The starting design was a nanobody seated against a SnoaL-like domain from Streptococcus.

Target: MTNLETLTLFFRAENQRDWKTCQKFLHTKIIWELHEQKVSIIHGIEDYLYKIQQAYRHNTVQFSRLHTFSTDENRIVTILKNDFSQLSCDIFEFENGLIVREYKYLL

Starting binder: EVQLVESGGGLVQPGRSLTLSCAASGFDFRRYIMGWYRQAPGKQRELVAAISSDGAKYADSVKGRFTISRDNAKNSIYLQMNSLRPEDTALYYCAAYRAMALPEPYWGQGTQVTVSS

Predicted complex (target, then binder):
Amino acid sequence: MTNLETLTLFFRAENQRDWKTCQKFLHTKIIWELHEQKVSIIHGIEDYLYKIQQAYRHNTVQFSRLHTFSTDENRIVTILKNDFSQLSCDIFEFENGLIVREYKYLL
Amino acid sequence: EVQLVESGGGLVQPGRSLTLSCAASGFDFRRYIMGWYRQAPGKQRELVAAISSDGAKYADSVKGRFTISRDNAKNSIYLQMNSLRPEDTALYYCAAYRAMALPEPYWGQGTQVTVSS
């Protein structure tokens, strides 16, 4: 399964709030970074899954890929758009077919 | 830092109207989705209405009765609640978010709306 296929399945699971399926695509040492005015960093799969579930707890908003670029075999850049037309640039890095790092820039 | 201050709650009879207000500070107001949520005793918090640059969205249970509006000059949102029903009784929260996973939404303290005959 390619990294792009993995990312596609991960996004589908996230939109479905299927965190058990999301977990299957995540490296245990994942690092998640939000780049806004301040940089917020989450370390590790347990803290990541806890915080993403809390962020979506009262939120039914969906998102989709607007653009996708592969920069090399282990890095995929996406532009995401949600139901409220908000945009983000998300960079995903892979190790052994698992998402090991995500950088998110809110546009 | 970030503050969301709700006001306008109260006790009203069924069929009457109320307007809730939320004043926001400490963030770039225009770039956020603003929303009203409510939580009745023993129930989960639920979306009532949300507003962004793309317009407004409403829960089915309030469509046609409630109207959300936004005043960017005052960094405020409003919820006009008409034809109130006992089932609208809840603690109403103002929320600000970017509808992305993180950061978690900002929440106000809530304002109580009680509709009883």

With each chain numbered sequentially, binder I33, A50, S52 and K57 surrounded F84 on a target loop. CDR3 lay between the target's helical residues K51 to Y56 and its strands, while framework Y37, R45 and W107 met target H58. All structures and binding effects here came from computation, not measurement. Each design was built on the best so far, called the reference.

## Design 1: Y32→N + M100→L + P105→D

For the binder carrying these edits, predicted association was disfavored relative to the reference. Binder M100 had rested on target Q86, L87, S88 and L106, whereas Y32 and P105 only grazed the surface. Branched leucine may have fitted the strands less well, but there was no reliable pose, and no single edit could be blamed.

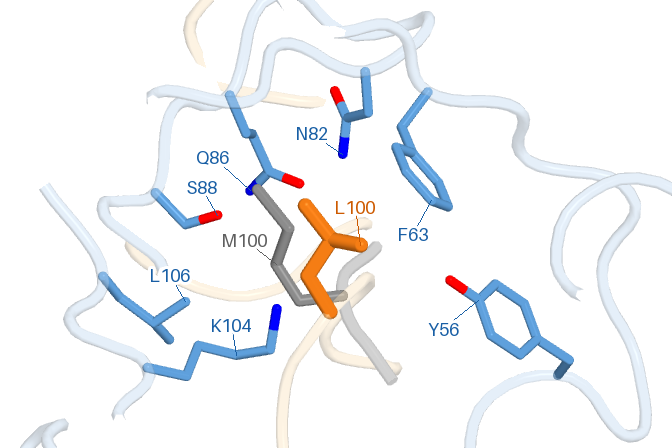
M100→L near target Q86, S88 and L106, with the old side chain gray, the new one orange and target residues blue. Throughout, dashed lines are the polar contacts of just the one model drawn; a bond that most other predictions lack is treated as absent in the text.

## Design 2: S52→T + R98→W + L102→F

The binder bearing this trio was predicted to engage the target about as tightly as the reference. Threonine stayed against target F84, tryptophan lost the arginine's hydrogen bonds but covered target Q86, L87 and L106, and phenylalanine newly reached target I42, Y48 and I52. Hydrogen bonds also shifted elsewhere, so gains and losses may have cancelled.

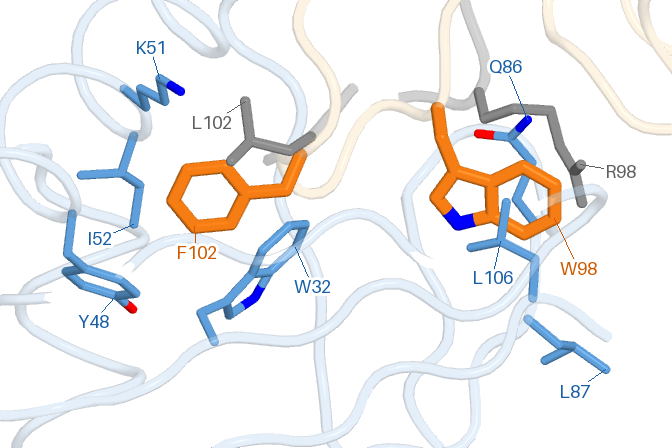
L102→F and R98→W with target W32, Y48, I52, Q86 and L106.

## Design 3: S52→A

For the S52→A variant, computed affinity held steady. Alanine sat against target F84 as serine had, suggesting that the hydroxyl was dispensable.

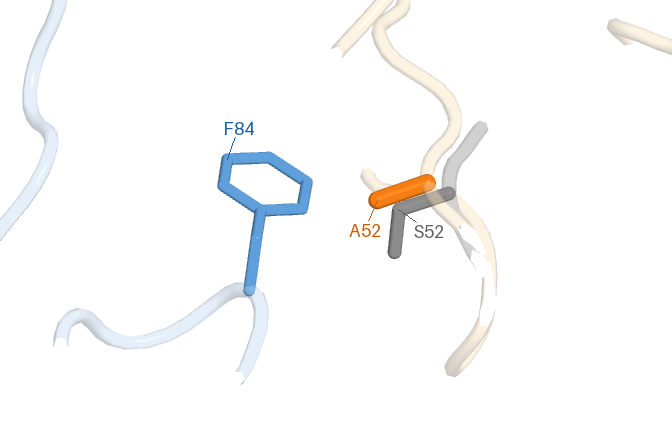
S52→A beside target F84.

## Design 4: D54→T

D54→T was expected to leave the binder about as able to bind. Aspartate had hydrogen-bonded to target S85; threonine leaned on that residue and bonded to the F84 backbone instead. Binder K57 gained a salt bridge to target D83 while binder A99 lost its bond to target N82, apparently an even exchange.

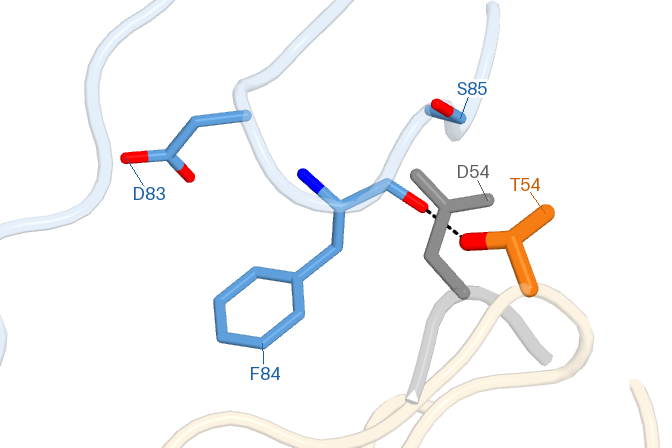
D54→T with target D83, F84 and S85.

## Design 5: R31→Y + Y32→G + R98→G

Upon these edits, the modelled complex formed far less readily. Both arginines had made backbone hydrogen bonds to target Q86, and binder R98 had also engaged target L106 and L107. Two new glycines could have loosened the loops, though no trustworthy pose emerged to show it.

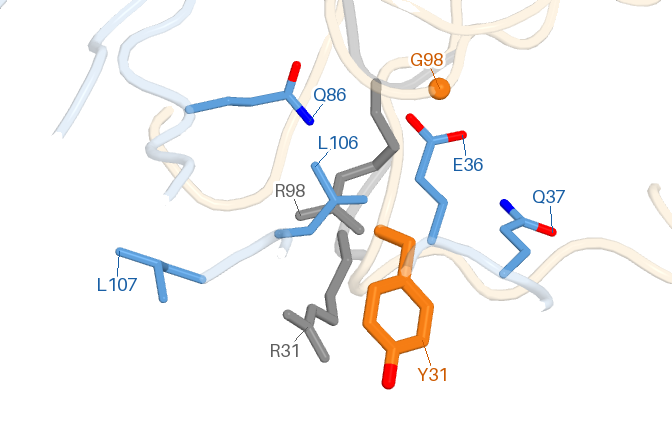
R98→G and R31→Y near target E36, Q86, L106 and L107.

## Design 6: R31→L

For the binder carrying R31→L, predicted association was on par with the reference. The hydrogen bond to target Q86 survived, as it came from the binder's backbone and did not require arginine's charge.

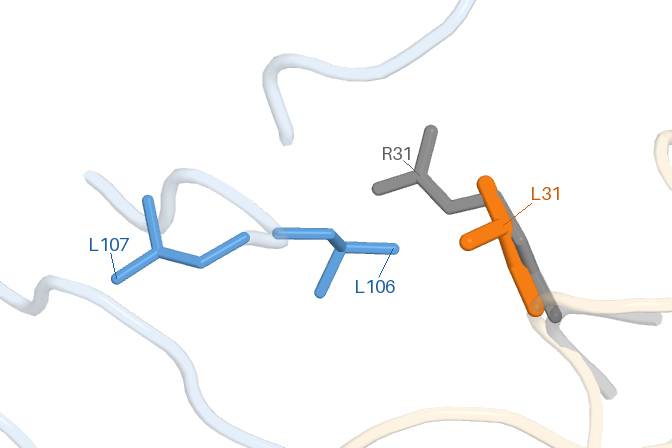
R31→L with target L106 and L107.

## Design 7: R31→F

The binder bearing R31→F was computed to engage the target about as tightly as the reference. Phenylalanine only brushed target Q86, losing the backbone bond, and binder A99 let go of target N82. Neither bond seemed essential.

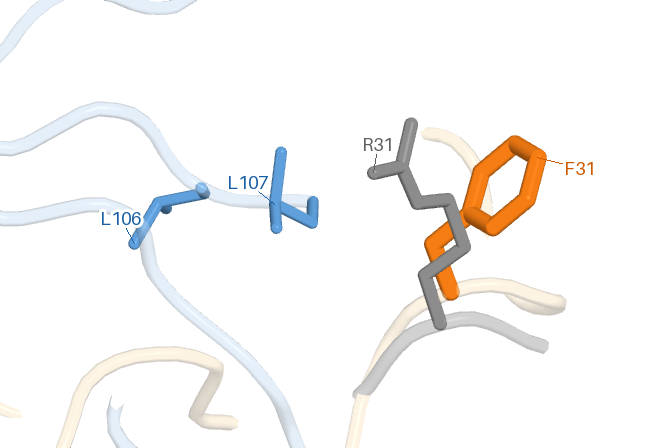
R31→F with target L106 and L107.

## Design 8: S52→A + G55→I + A99→P

For this variant, predicted affinity improved, and it replaced the start as the reference. Binder G55 had made no lasting contact, but isoleucine joined A52 against target F84, adding nonpolar surface beside the ring. Proline kept alanine's contact with target V61, lost the backbone bond to target N82, and may have stiffened CDR3.

Binder Y37 gained a hydrogen bond to the target H58 backbone, and binder K57 swapped its bond to the target D83 backbone for a salt bridge, while binder R45 and D54 lost contacts. Since S52→A alone had been neutral, the other two edits were likelier contributors, but they could not be separated.

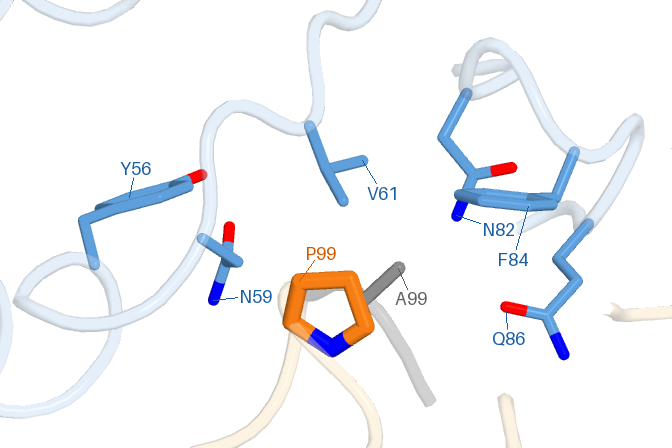
A99→P among target Y56, N59, V61 and N82.

## Design 9: I33→S

I33→S was predicted to leave the binder far less able to bind. Isoleucine had pressed against target F84 and Q86. Serine gave no dependable pose, and was probably too small and polar to replace that packing.

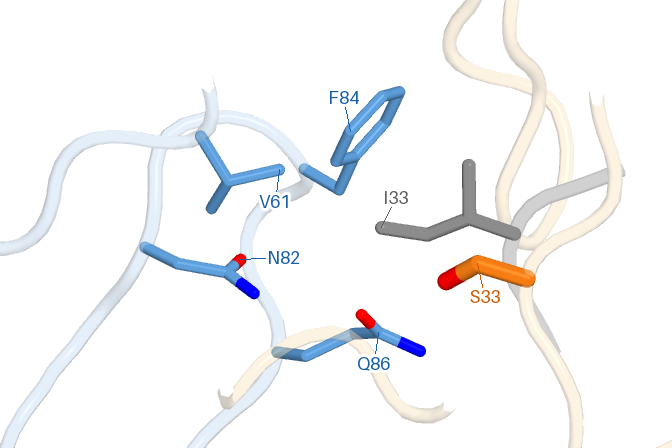
I33→S with target V61, N82, F84 and Q86.

## Design 10: A50→R

Upon A50→R, the complex was predicted to form far less readily. Alanine's methyl group had tucked against target F84. The variant could not be placed with confidence; a long, charged side chain presumably had no room there.

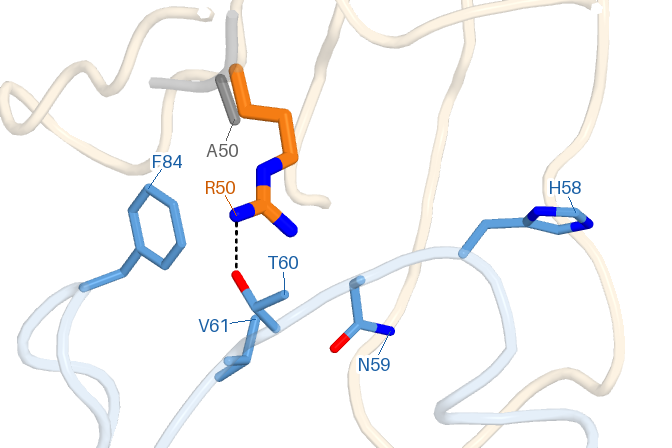
A50→R near target H58, N59, V61 and F84.

## Design 11: L102→I

With L102→I, modelled association was on par with the reference. Leucine had only skimmed target L34, K51 and A55 in this reference, whereas isoleucine nestled against target W32, I42, K51 and I52. The fuller packing brought no evident benefit.

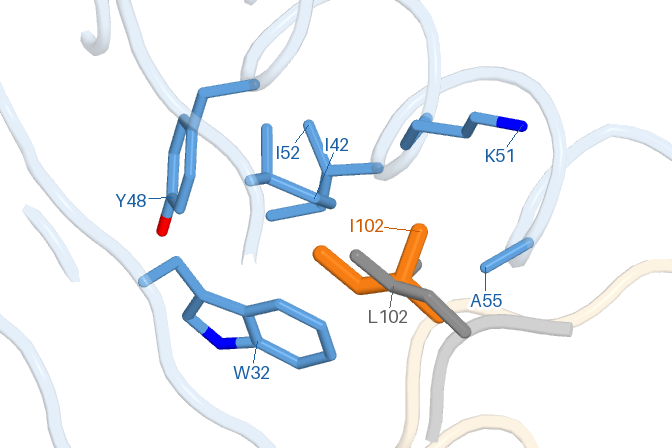
L102→I among target W32, I42, K51 and I52.

## Design 12: I33→Y

The binder bearing I33→Y was predicted to engage the target far less tightly than the reference. No credible pose showed what replaced isoleucine's contacts with target F84 and Q86. Together with serine, the bulkier tyrosine suggested a site suited to a medium-sized aliphatic group.

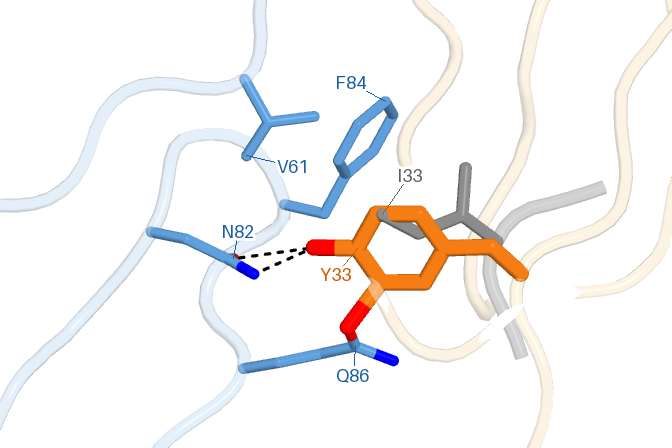
I33→Y with target V61, N82, F84 and Q86.

## Design 13: S53→N

For the S53→N variant, computed affinity improved, making it the new reference. Serine had scarcely reached target F84, but asparagine hydrogen-bonded to the backbone of both F84 and S85. Its longer amide side chain probably spanned the gap better.

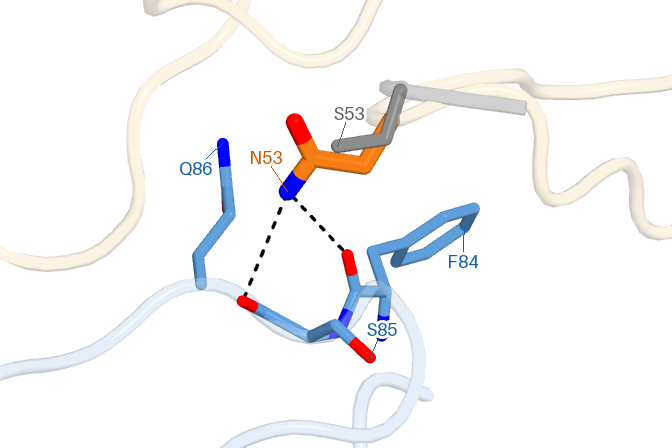
S53→N beside target F84, S85 and Q86.

## Design 14: N53→S + M100→L + A101→G

These edits were expected to leave the binder far less able to bind. Serine kept the bond to target F84 but lost that to S85. Binder M100, modelled differently in this reference, had bonded through its backbone to target K51 and lain against I52, A55, Y56 and K104; leucine met target Y56, F63 and K104. Binder position 101 made only glancing contacts either way. Undoing the previous gain probably contributed, but each edit's share was unresolved.

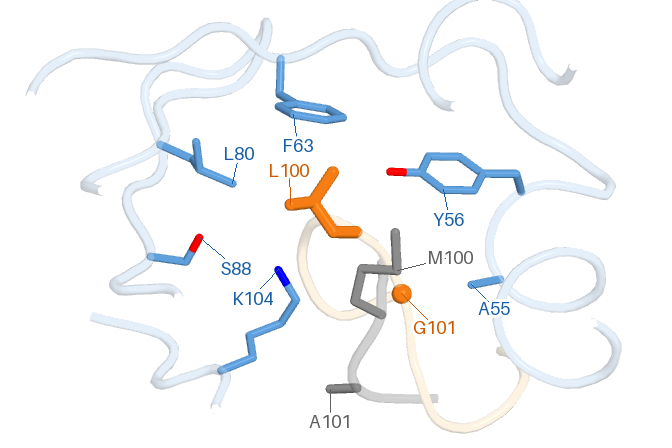
M100→L and A101→G, with the old binder laid onto the new pose, near target A55, Y56, F63 and K104.

## Design 15: I51→T

Upon I51→T, the modelled complex formed about as readily. Both side chains were marginal to target F84, which may explain the tolerance, even though binder M100 lost contact with target Y56.

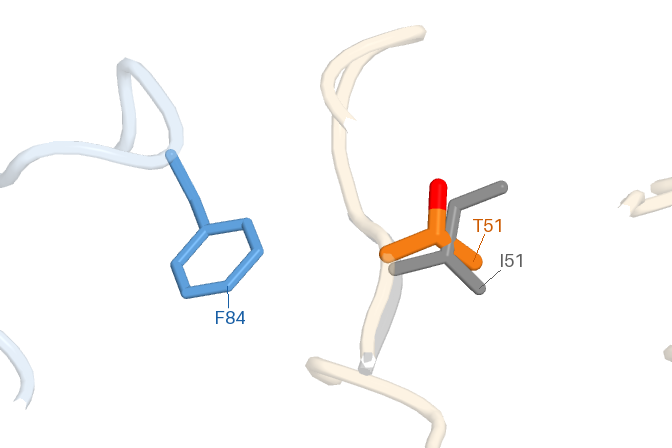
I51→T near target F84.

## Design 16: Y32→G

For the binder carrying Y32→G, predicted association was disfavored relative to the reference. Tyrosine had only lightly touched target Q86, and glycine gained a backbone hydrogen bond to it, so the contacts did not explain the decline. The ring may have supported the shape of CDR1.

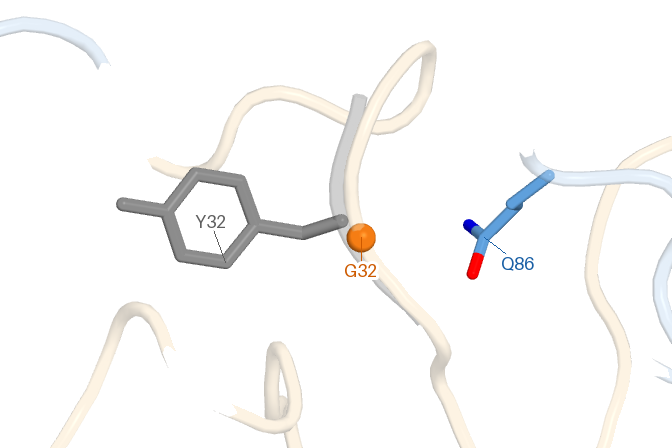
Y32→G beside target Q86.

## Design 17: P103→D

The binder bearing P103→D was predicted to engage the target far more tightly, and became the reference. Proline had grazed target K51 and Q54, and aspartate merely grazed A55, so direct contacts did not account for the gain. Binder P99 added packing against target A55, and binder M100 against target Q86 and L87, while binder I33 lost target Q86, R98 lost target L106, and K57 lost its salt bridge. Removing proline may have let CDR3 settle differently. A negative charge may also have suited nearby target K51, though no salt bridge appeared there.

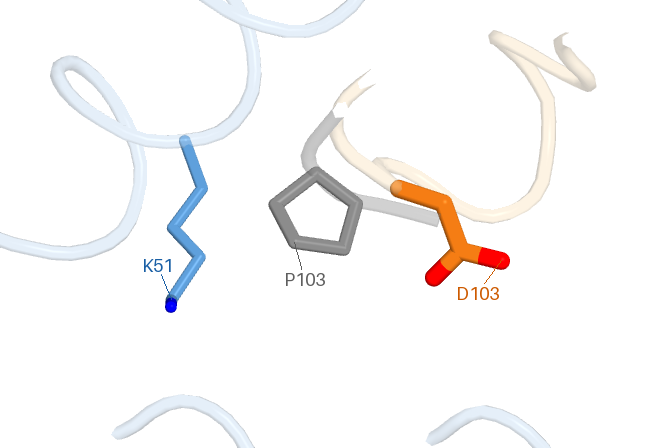
P103→D near target K51.

## The best design and what the target favored

Design 17 was the best overall, carrying S52→A + S53→N + G55→I + A99→P + P103→D. It was predicted to bind far better than the start, with a confidently modelled interface.

Final binder: EVQLVESGGGLVQPGRSLTLSCAASGFDFRRYIMGWYRQAPGKQRELVAAIANDIAKYADSVKGRFTISRDNAKNSIYLQMNSLRPEDTALYYCAAYRPMALDEPYWGQGTQVTVSS

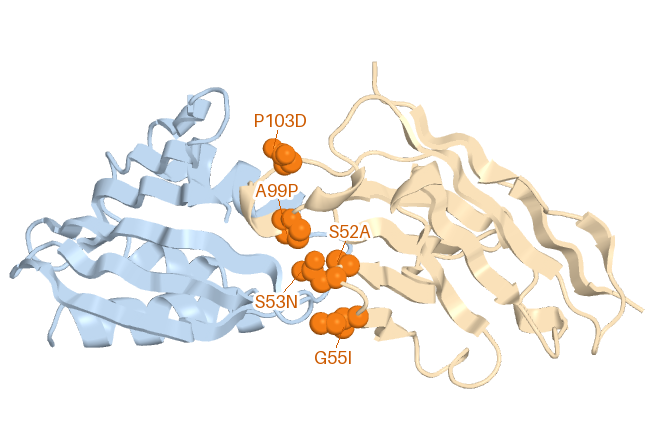
The final complex, with the target pale blue, the binder pale orange and side chains that differ from the start as orange spheres.

The predictions favored a snug, largely nonpolar enclosure for target F84, with isoleucine at binder 33 and small residues at 50 and 52. Binder I55 completed it, although that edit was never tested alone, and N53 supplied an amide for the adjacent target backbone.

In CDR3, the favored design placed P99 against target A55, Y56 and V61, M100 on the strands, and a hydrophobic residue at 102 beside target W32. Aspartate was strongly preferred to proline at binder 103. Binder R98 paired with target E36, and framework Y37 and W107 held target H58.

Binder positions 31, 51, 54 and 102 tolerated the single edits tried. The predictions argued against serine or tyrosine at 33, arginine at 50 and glycine at 32. M100→L and glycines in CDR3 also warranted caution, though they appeared only alongside other edits.